A helical protein surface that interleaves greasy side chains with charged ones sets a binder a double problem: it must cover the hydrocarbon without leaving buried charges unpaired. The surface here belongs to a DUF982 domain-containing protein from Mesorhizobium, and the binder is a 126-residue nanobody.

Target sequence: MVSLKTAKSGIAFPGDLALLKQVFDRVCVEEGIPVGSEQGERLSVIAMELFSDGEFDEAVLYERLRLYARLQESACPPTISKS

Starting nanobody: QVQLQESGGGLVAAGGSLRLSCAASGNISNFFKLGWYRQAPGKERELVASIRRLGRTNYADSVKGRFTISRDNAKNTVYLAMASLKPEDTAVYYCAAERRRFDFDLLRYIPLSAYWGQGTQVTVSS

Structure prediction before any mutation:
Amino acid sequence: MVSLKTAKSGIAFPGDLALLKQVFDRVCVEEGIPVGSEQGERLSVIAMELFSDGEFDEAVLYERLRLYARLQESACPPTISKS
Amino acid sequence: QVQLQESGGGLVAAGGSLRLSCAASGNISNFFKLGWYRQAPGKERELVASIRRLGRTNYADSVKGRFTISRDNAKNTVYLAMASLKPEDTAVYYCAAERRRFDFDLLRYIPLSAYWGQGTQVTVSS
Repeated sequence: MVSLKTAKSGIAFPGDLALLKQVFDRVCVEEGIPVGSEQGERLSVIAMELFSDGEFDEAVLYERLRLYARLQESACPPTISKS
Repeated sequence: QVQLQESGGGLVAAGGSLRLSCAASGNISNFFKLGWYRQAPGKERELVASIRRLGRTNYADSVKGRFTISRDNAKNTVYLAMASLKPEDTAVYYCAAERRRFDFDLLRYIPLSAYWGQGTQVTVSS
């Protein structure tokens, strides 16, 4: 089985990265993780690592990503101030 | 800002063992990749071993089967267990840590930051 290239991205991956993005966005909204936050940046890598290791099932991706988000939700520092 | 401090280097006879440690001032579970590099006199710095967040490891061919990278997230420490040491392993060993994010619009990893320790000397005598 071979992946097909898409004209827009130039690369087609098994399991469709659009699905992974939908799952990532959903978890971030549900867990209150702001775009661009340290937690959000970390979660984006975790999502891609799960996908790259061959996890393509939406429900499994969602549950695993939600668990990772919750394991990190204890007392996020409220601010990272410039000074 | 994360600081990395190596320890455990020294002089050891060929065939011997050493364990290097790298203590981090921040949470190492936040890094995309942690690794050990080495630089012998007059040579380029080269990757020795690396470990990804989810445990995937990579080793230089010259150290496979003799060296083991591991980490302890609770102690914020990365280890390099070195066995069957050879004079060719003589070098300054550096700990490194790399942060990345994945950009779903660009469909690629984006480097965020990289950190290096000051190095620890390993000398293997014949």

All structures and outcomes below are computed predictions of the interface, not measurements. Residues are numbered sequentially along each chain, not by an antibody scheme. Each mutant is built on the incumbent, the best design so far, and compared with it.

We begin in the binder's CDR3 loop with Arg100Val and Arg101Gln. Arg100 grazes target Glu41 and Val45, while Arg101 rests against Glu41. The predicted result is a loss in binding relative to the incumbent. No reliable pose emerges. Removing positive charge near a glutamate may be costly, but the changes cannot be judged separately.

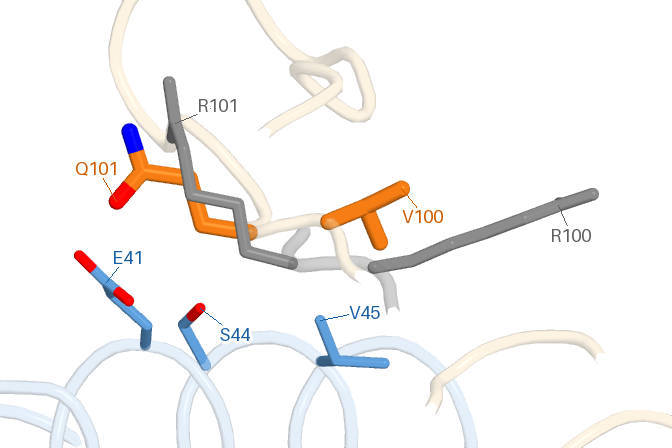
Arg100Val and Arg101Gln near target Glu41, Ser44 and Val45, with old side chains in gray, new ones in orange and target residues in blue. Here and below, any dashes link polar atoms that lie close in one sampled model; only those that persist from model to model count as bonds in the text.

Phe104Ile replaces a CDR3 ring that lies against target Leu20, Lys21 and Phe24. With it in place, predicted binding is much weaker. The mutant cannot be placed with confidence. Isoleucine is also hydrophobic, so this patch probably asks for the reach and flat face of a ring.

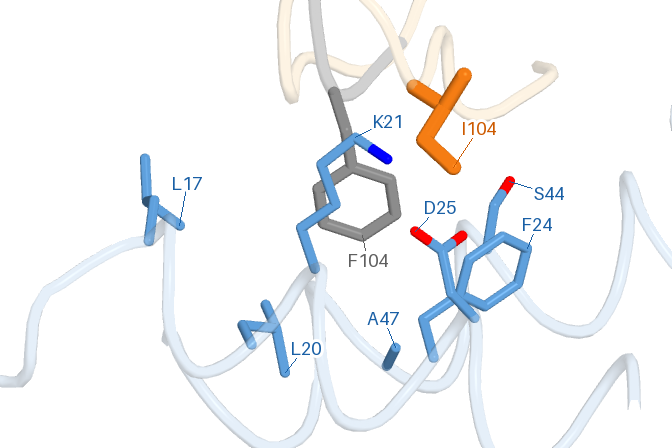
Phe104Ile, laid onto the earlier pose, near target Leu20, Lys21 and Phe24.

Phe104Met alters the same ring, together with Tyr109Phe, where the binder's tyrosine covers target Val45 and Met48. The modelled hold on the target is far weaker. The pose is again uncertain. Flexible methionine may be a poor substitute for a ring, though the missing tyrosine hydroxyl could also matter.

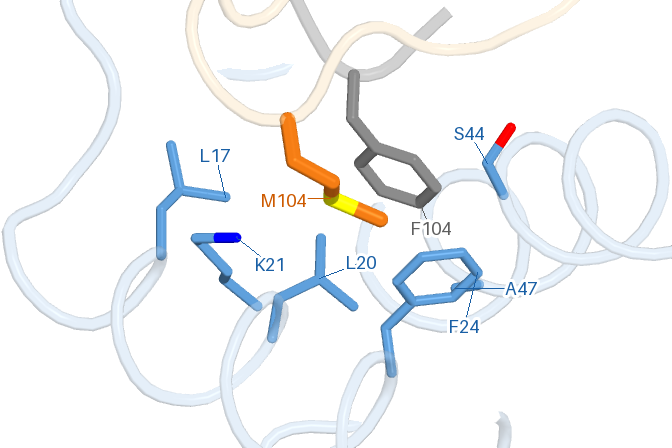
Phe104Met near target Leu20, Lys21 and Phe24.

Next come Arg100Gln and Leu107Asn. Arg100 is marginal to the interface, and Leu107 sits against target Leu17. Together they greatly strengthen the predicted association, and this mutant becomes the incumbent. Gln100 still only brushes Glu41 and Val45, and Asn107 still meets Leu17, but the pose shifts. Binder Phe31 now lies on target Arg42 and Ile46, and binder Arg52 settles against Glu49. Meanwhile, binder Asn30 and Phe32 lose their packing on Arg42 and Val45, and binder Arg99 loses its salt bridge to Glu38. The benefit may come from this reseating, and neither change can claim it alone.

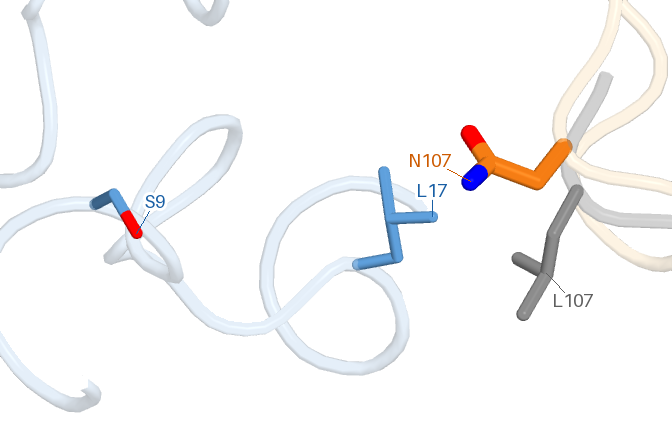
Leu107Asn near target Ser9 and Leu17.

Phe104Tyr adds a hydroxyl to the binder's ring, which now touches target Ser44 as well as Leu20, Lys21 and Phe24. The computed result is a large loss in binding. No dependable pose is found. Plausibly, the hydroxyl would be buried where it has no hydrogen-bond partner.

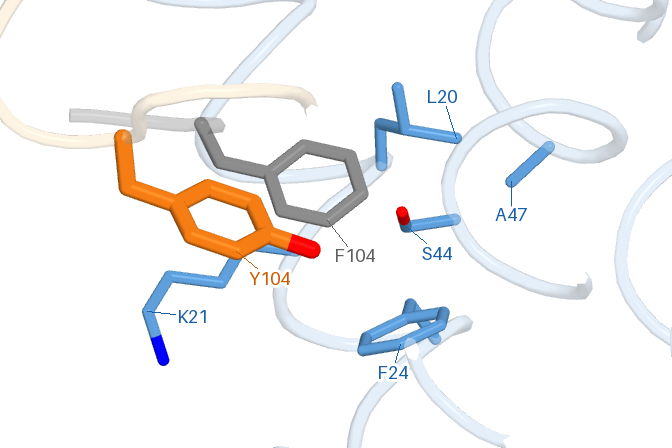
Phe104Tyr near target Leu20, Lys21, Phe24 and Ser44.

Arg52Lys, in CDR2, replaces an arginine lying against target Glu49, and Phe104Trp enlarges the ring on the Phe24 patch. With both in place, binding is predicted to be much weaker. Yet Lys52 still meets Glu49, and Trp104 keeps the old contacts and adds Ala47. Binder Arg53 also engages Glu49, and Arg99 regains its bridge to Glu38. The contacts do not explain the loss.

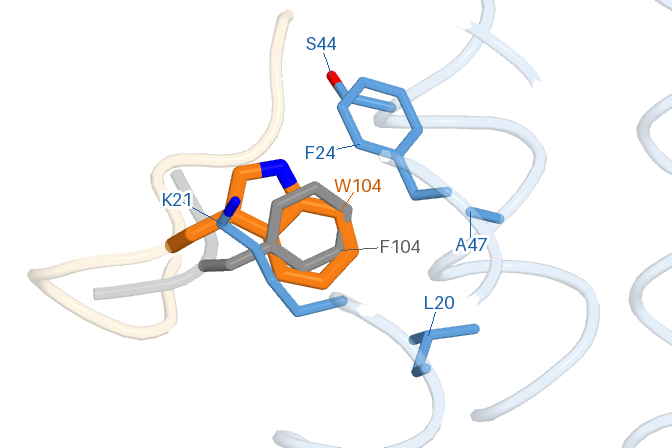
Phe104Trp near target Leu20, Lys21, Phe24, Ser44 and Ala47.

Phe31Trp enlarges the CDR1 ring on target Arg42 and Ile46, while Phe104Val shrinks the one on the Phe24 patch. The mutant's predicted hold is far weaker, and its placement is unreliable. Valine probably underfills the patch, as isoleucine seemed to, so we learn little about tryptophan at 31.

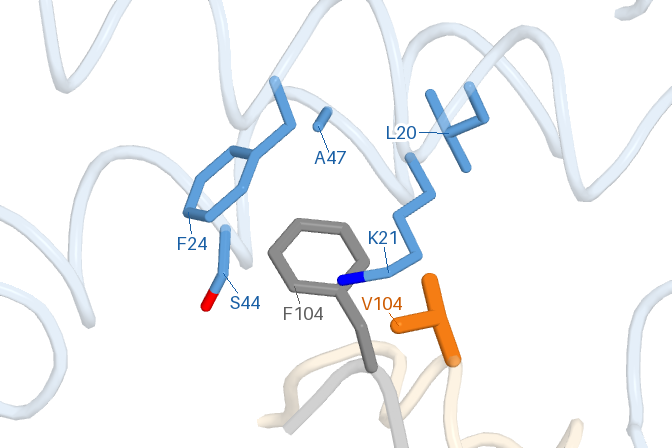
Phe104Val near target Leu20, Lys21 and Phe24.

Leu54Phe is paired with Asp105Tyr. Binder Leu54 nestles against target Ile46, Glu49 and Leu50, with a backbone hydrogen bond to Glu49, while Asp105 just skims Lys21. The pair sharply weakens the modelled association and leaves no trustworthy pose. A ring may crowd the leucine's niche, or losing a negative charge near Lys21 may hurt.

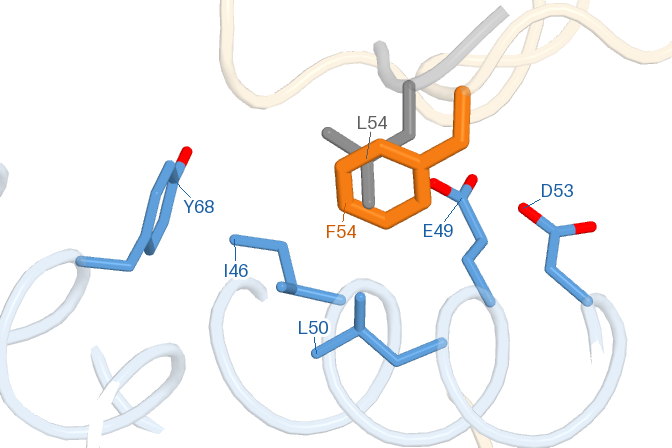
Leu54Phe near target Ile46, Glu49, Leu50 and Tyr68.

Arg52Leu removes the charge from the binder side chain resting on target Glu49. The predicted result is a loss relative to the incumbent. Leu52 keeps the packing, and binder Gly55 and Arg56 gain backbone hydrogen bonds to Glu49. These apparently do not replace what arginine offers a carboxylate.

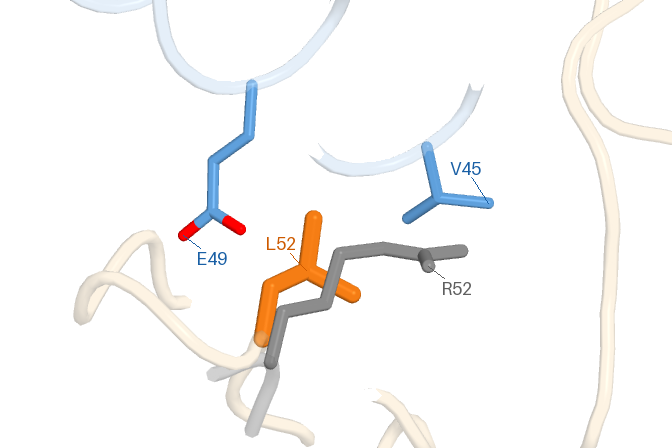
Arg52Leu near target Val45 and Glu49.

Arg52His tries a polar ring at the same contact with Glu49. With it in place, computed binding is much weaker. His52 still touches Glu49, but the pose moves and binder Phe31 leaves Ile46. Shorter and mostly uncharged, histidine seems a poor stand-in for arginine.

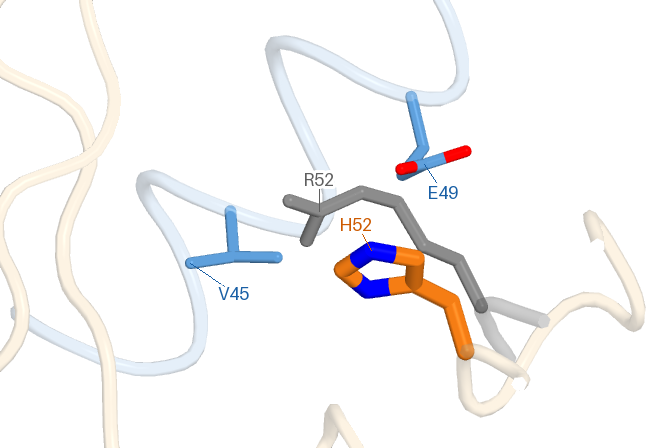
Arg52His near target Val45 and Glu49.

Arg56Asp and Arg99Ser both replace charged contacts. Binder Arg56 forms a salt bridge with target Asp53, lies on Ser52 and hydrogen-bonds to its backbone, while Arg99 now pairs with Glu41. The predicted hold is far weaker, with no credible pose. Aspartate would face a like charge and serine cannot form a salt bridge, so either could be responsible.

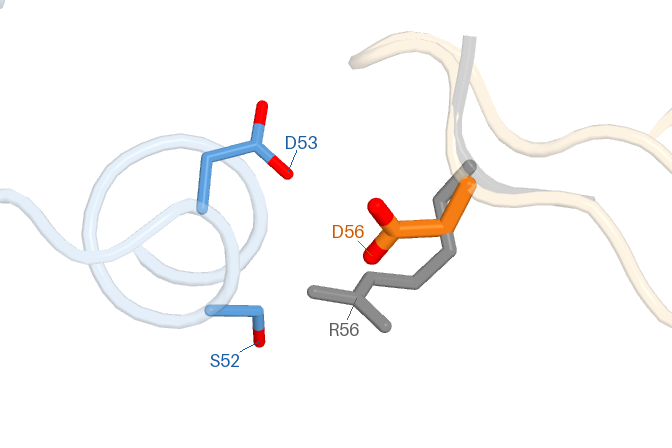
Arg56Asp, laid onto the earlier pose, near target Ser52 and Asp53.

Phe32Ala trims a CDR1 ring that has no consistent contact with the target in the incumbent. It strengthens the predicted association and is carried forward. Ala32 touches target Val45, binder Asn30 returns to Arg42, and the backbone of binder Arg53 hydrogen-bonds to Glu49. In exchange, Phe31 leaves Arg42 and Ile46, and Arg56 stops packing on Ser52. Removing idle bulk may let the loop sit closer to the helix.

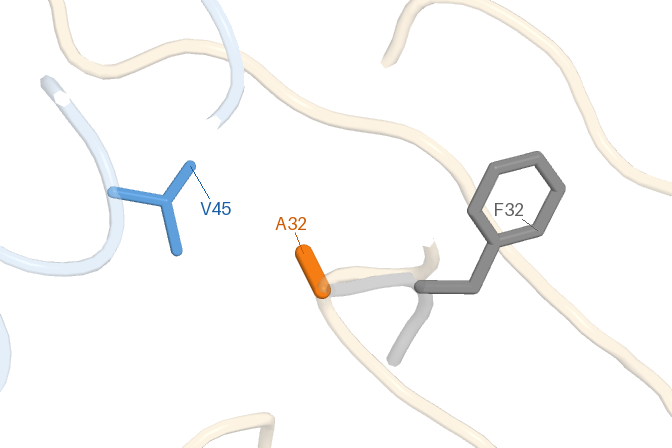
Phe32Ala beside target Val45.

Phe104Trp now comes alone, replacing the ring on target Leu20, Lys21, Phe24 and Ser44. The predicted result is rough parity with the incumbent, which stays. Trp104 adds Ala47, while the Arg53 backbone bond to Glu49 disappears. The patch seems to accept a larger aromatic without rewarding it. This casts suspicion on Arg52Lys in the earlier pair, although the background has since changed.

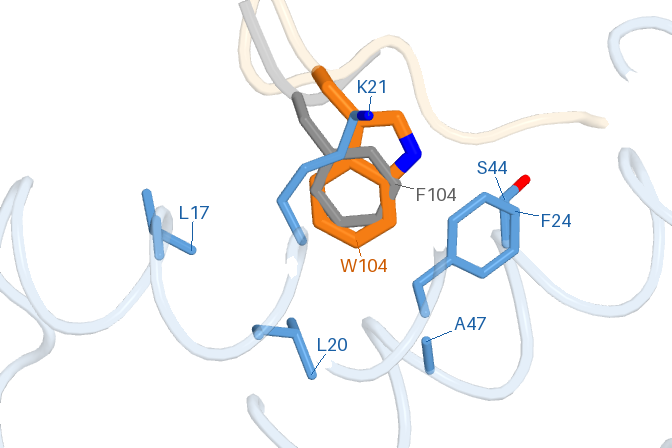
Phe104Trp near target Leu20, Lys21, Phe24, Ser44 and Ala47.

Arg52Ile replaces an arginine that, in this incumbent, both lies against target Glu49 and forms a salt bridge with it. With isoleucine in place, modelled binding is much weaker. Packing survives, but the bridge is gone, as are the backbone bonds from binder Arg53 and Leu54 to Glu49. Arg52 may help hold the whole loop around that glutamate.

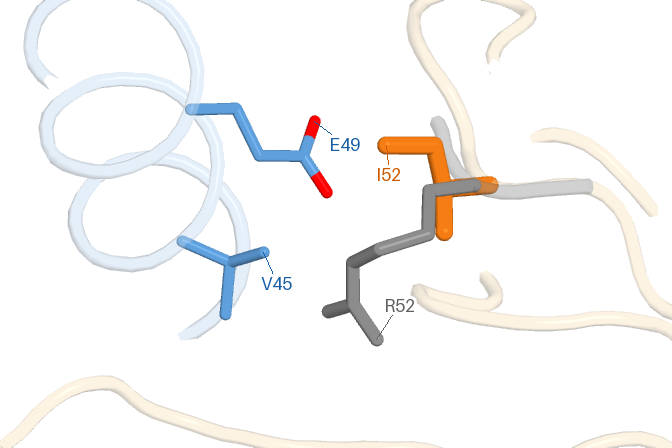
Arg52Ile near target Val45 and Glu49.

Arg52Leu is retested against this incumbent and its salt bridge to Glu49. The predicted hold is far weaker, and this time the pose is unresolved. The penalty exceeds the earlier one, perhaps because there is now a salt bridge to lose.

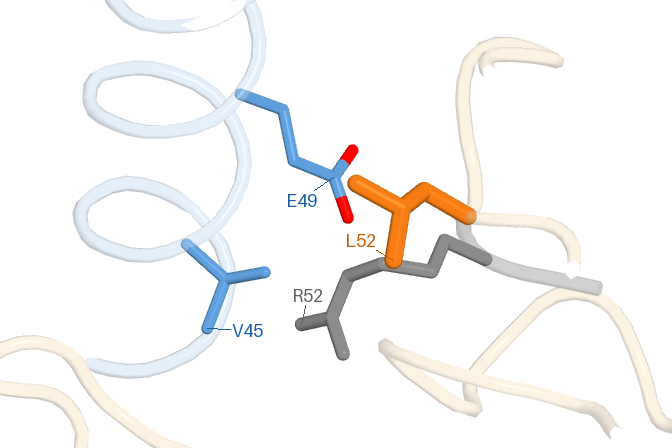
Arg52Leu near target Val45 and Glu49.

Gln100Lys restores a positive charge where the binder's glutamine brushes target Glu41 and Val45. It weakens the computed association. Lys100 remains peripheral, but the pose shifts: binder Arg52 gains a bridge to Asp53, while binder Arg53 comes close to the like charge of target Arg42. That repulsion may contribute, suggesting that position 100 acts through the binder's seating.

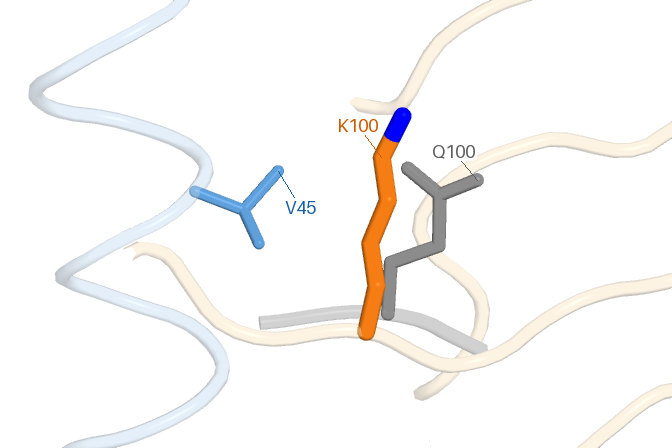
Gln100Lys beside target Val45.

Phe102Tyr comes with Tyr109Val. Binder Phe102 lies on target Ser44 and Met48, with a backbone hydrogen bond to Ser44, and Tyr109 covers Val45 and Met48. The predicted result is a large loss in binding. Tyr102 keeps its contacts and adds Leu17 and Val45, but Val109 makes no lasting contact. Binder Arg99 loses its bridge to Glu41, and Arg53 presses against Arg42. Losing the ring at 109 is a plausible cause, though it is not isolated.

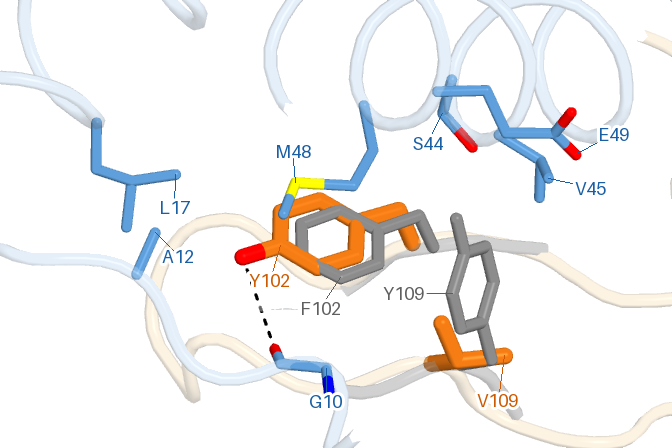
Phe102Tyr and Tyr109Val near target Leu17, Ser44, Val45 and Met48.

The best design overall carries Phe32Ala, Arg100Gln and Leu107Asn. Its interface is confidently modelled, and it is predicted to bind far better than the starting nanobody.

Final nanobody: QVQLQESGGGLVAAGGSLRLSCAASGNISNFAKLGWYRQAPGKERELVASIRRLGRTNYADSVKGRFTISRDNAKNTVYLAMASLKPEDTAVYYCAAERQRFDFDLNRYIPLSAYWGQGTQVTVSS

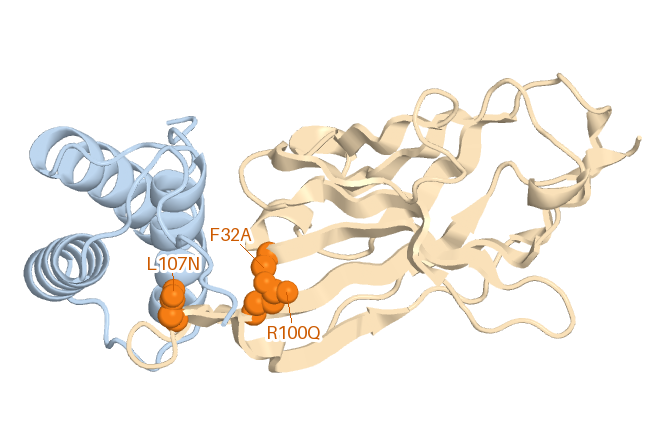
The final complex, with the target in pale blue, the binder in pale orange and side chains that differ from the start as orange spheres.

The predictions favor aromatic cover for this target's hydrophobic surface and arginines for its acidic residues. The clearest needs are at binder position 104, where Leu20, Lys21 and Phe24 prefer phenylalanine or tolerate tryptophan, and position 52, where Glu49 prefers arginine to every alternative tried. Paired changes give weaker support for keeping Phe102 and Tyr109 over Ser44, Val45 and Met48, Leu54 against Ile46 and Leu50, Arg56 at Asp53, and Arg99 and Arg101 by Glu38 and Glu41. At the margins, the models favor a small residue at 32 and neutral, polar Gln100 together with Asn107. They disfavor aliphatic side chains or tyrosine at 104, loss of the arginines that pair with acids, a positive charge at 100, and probably any seating that pushes binder Arg53 toward target Arg42.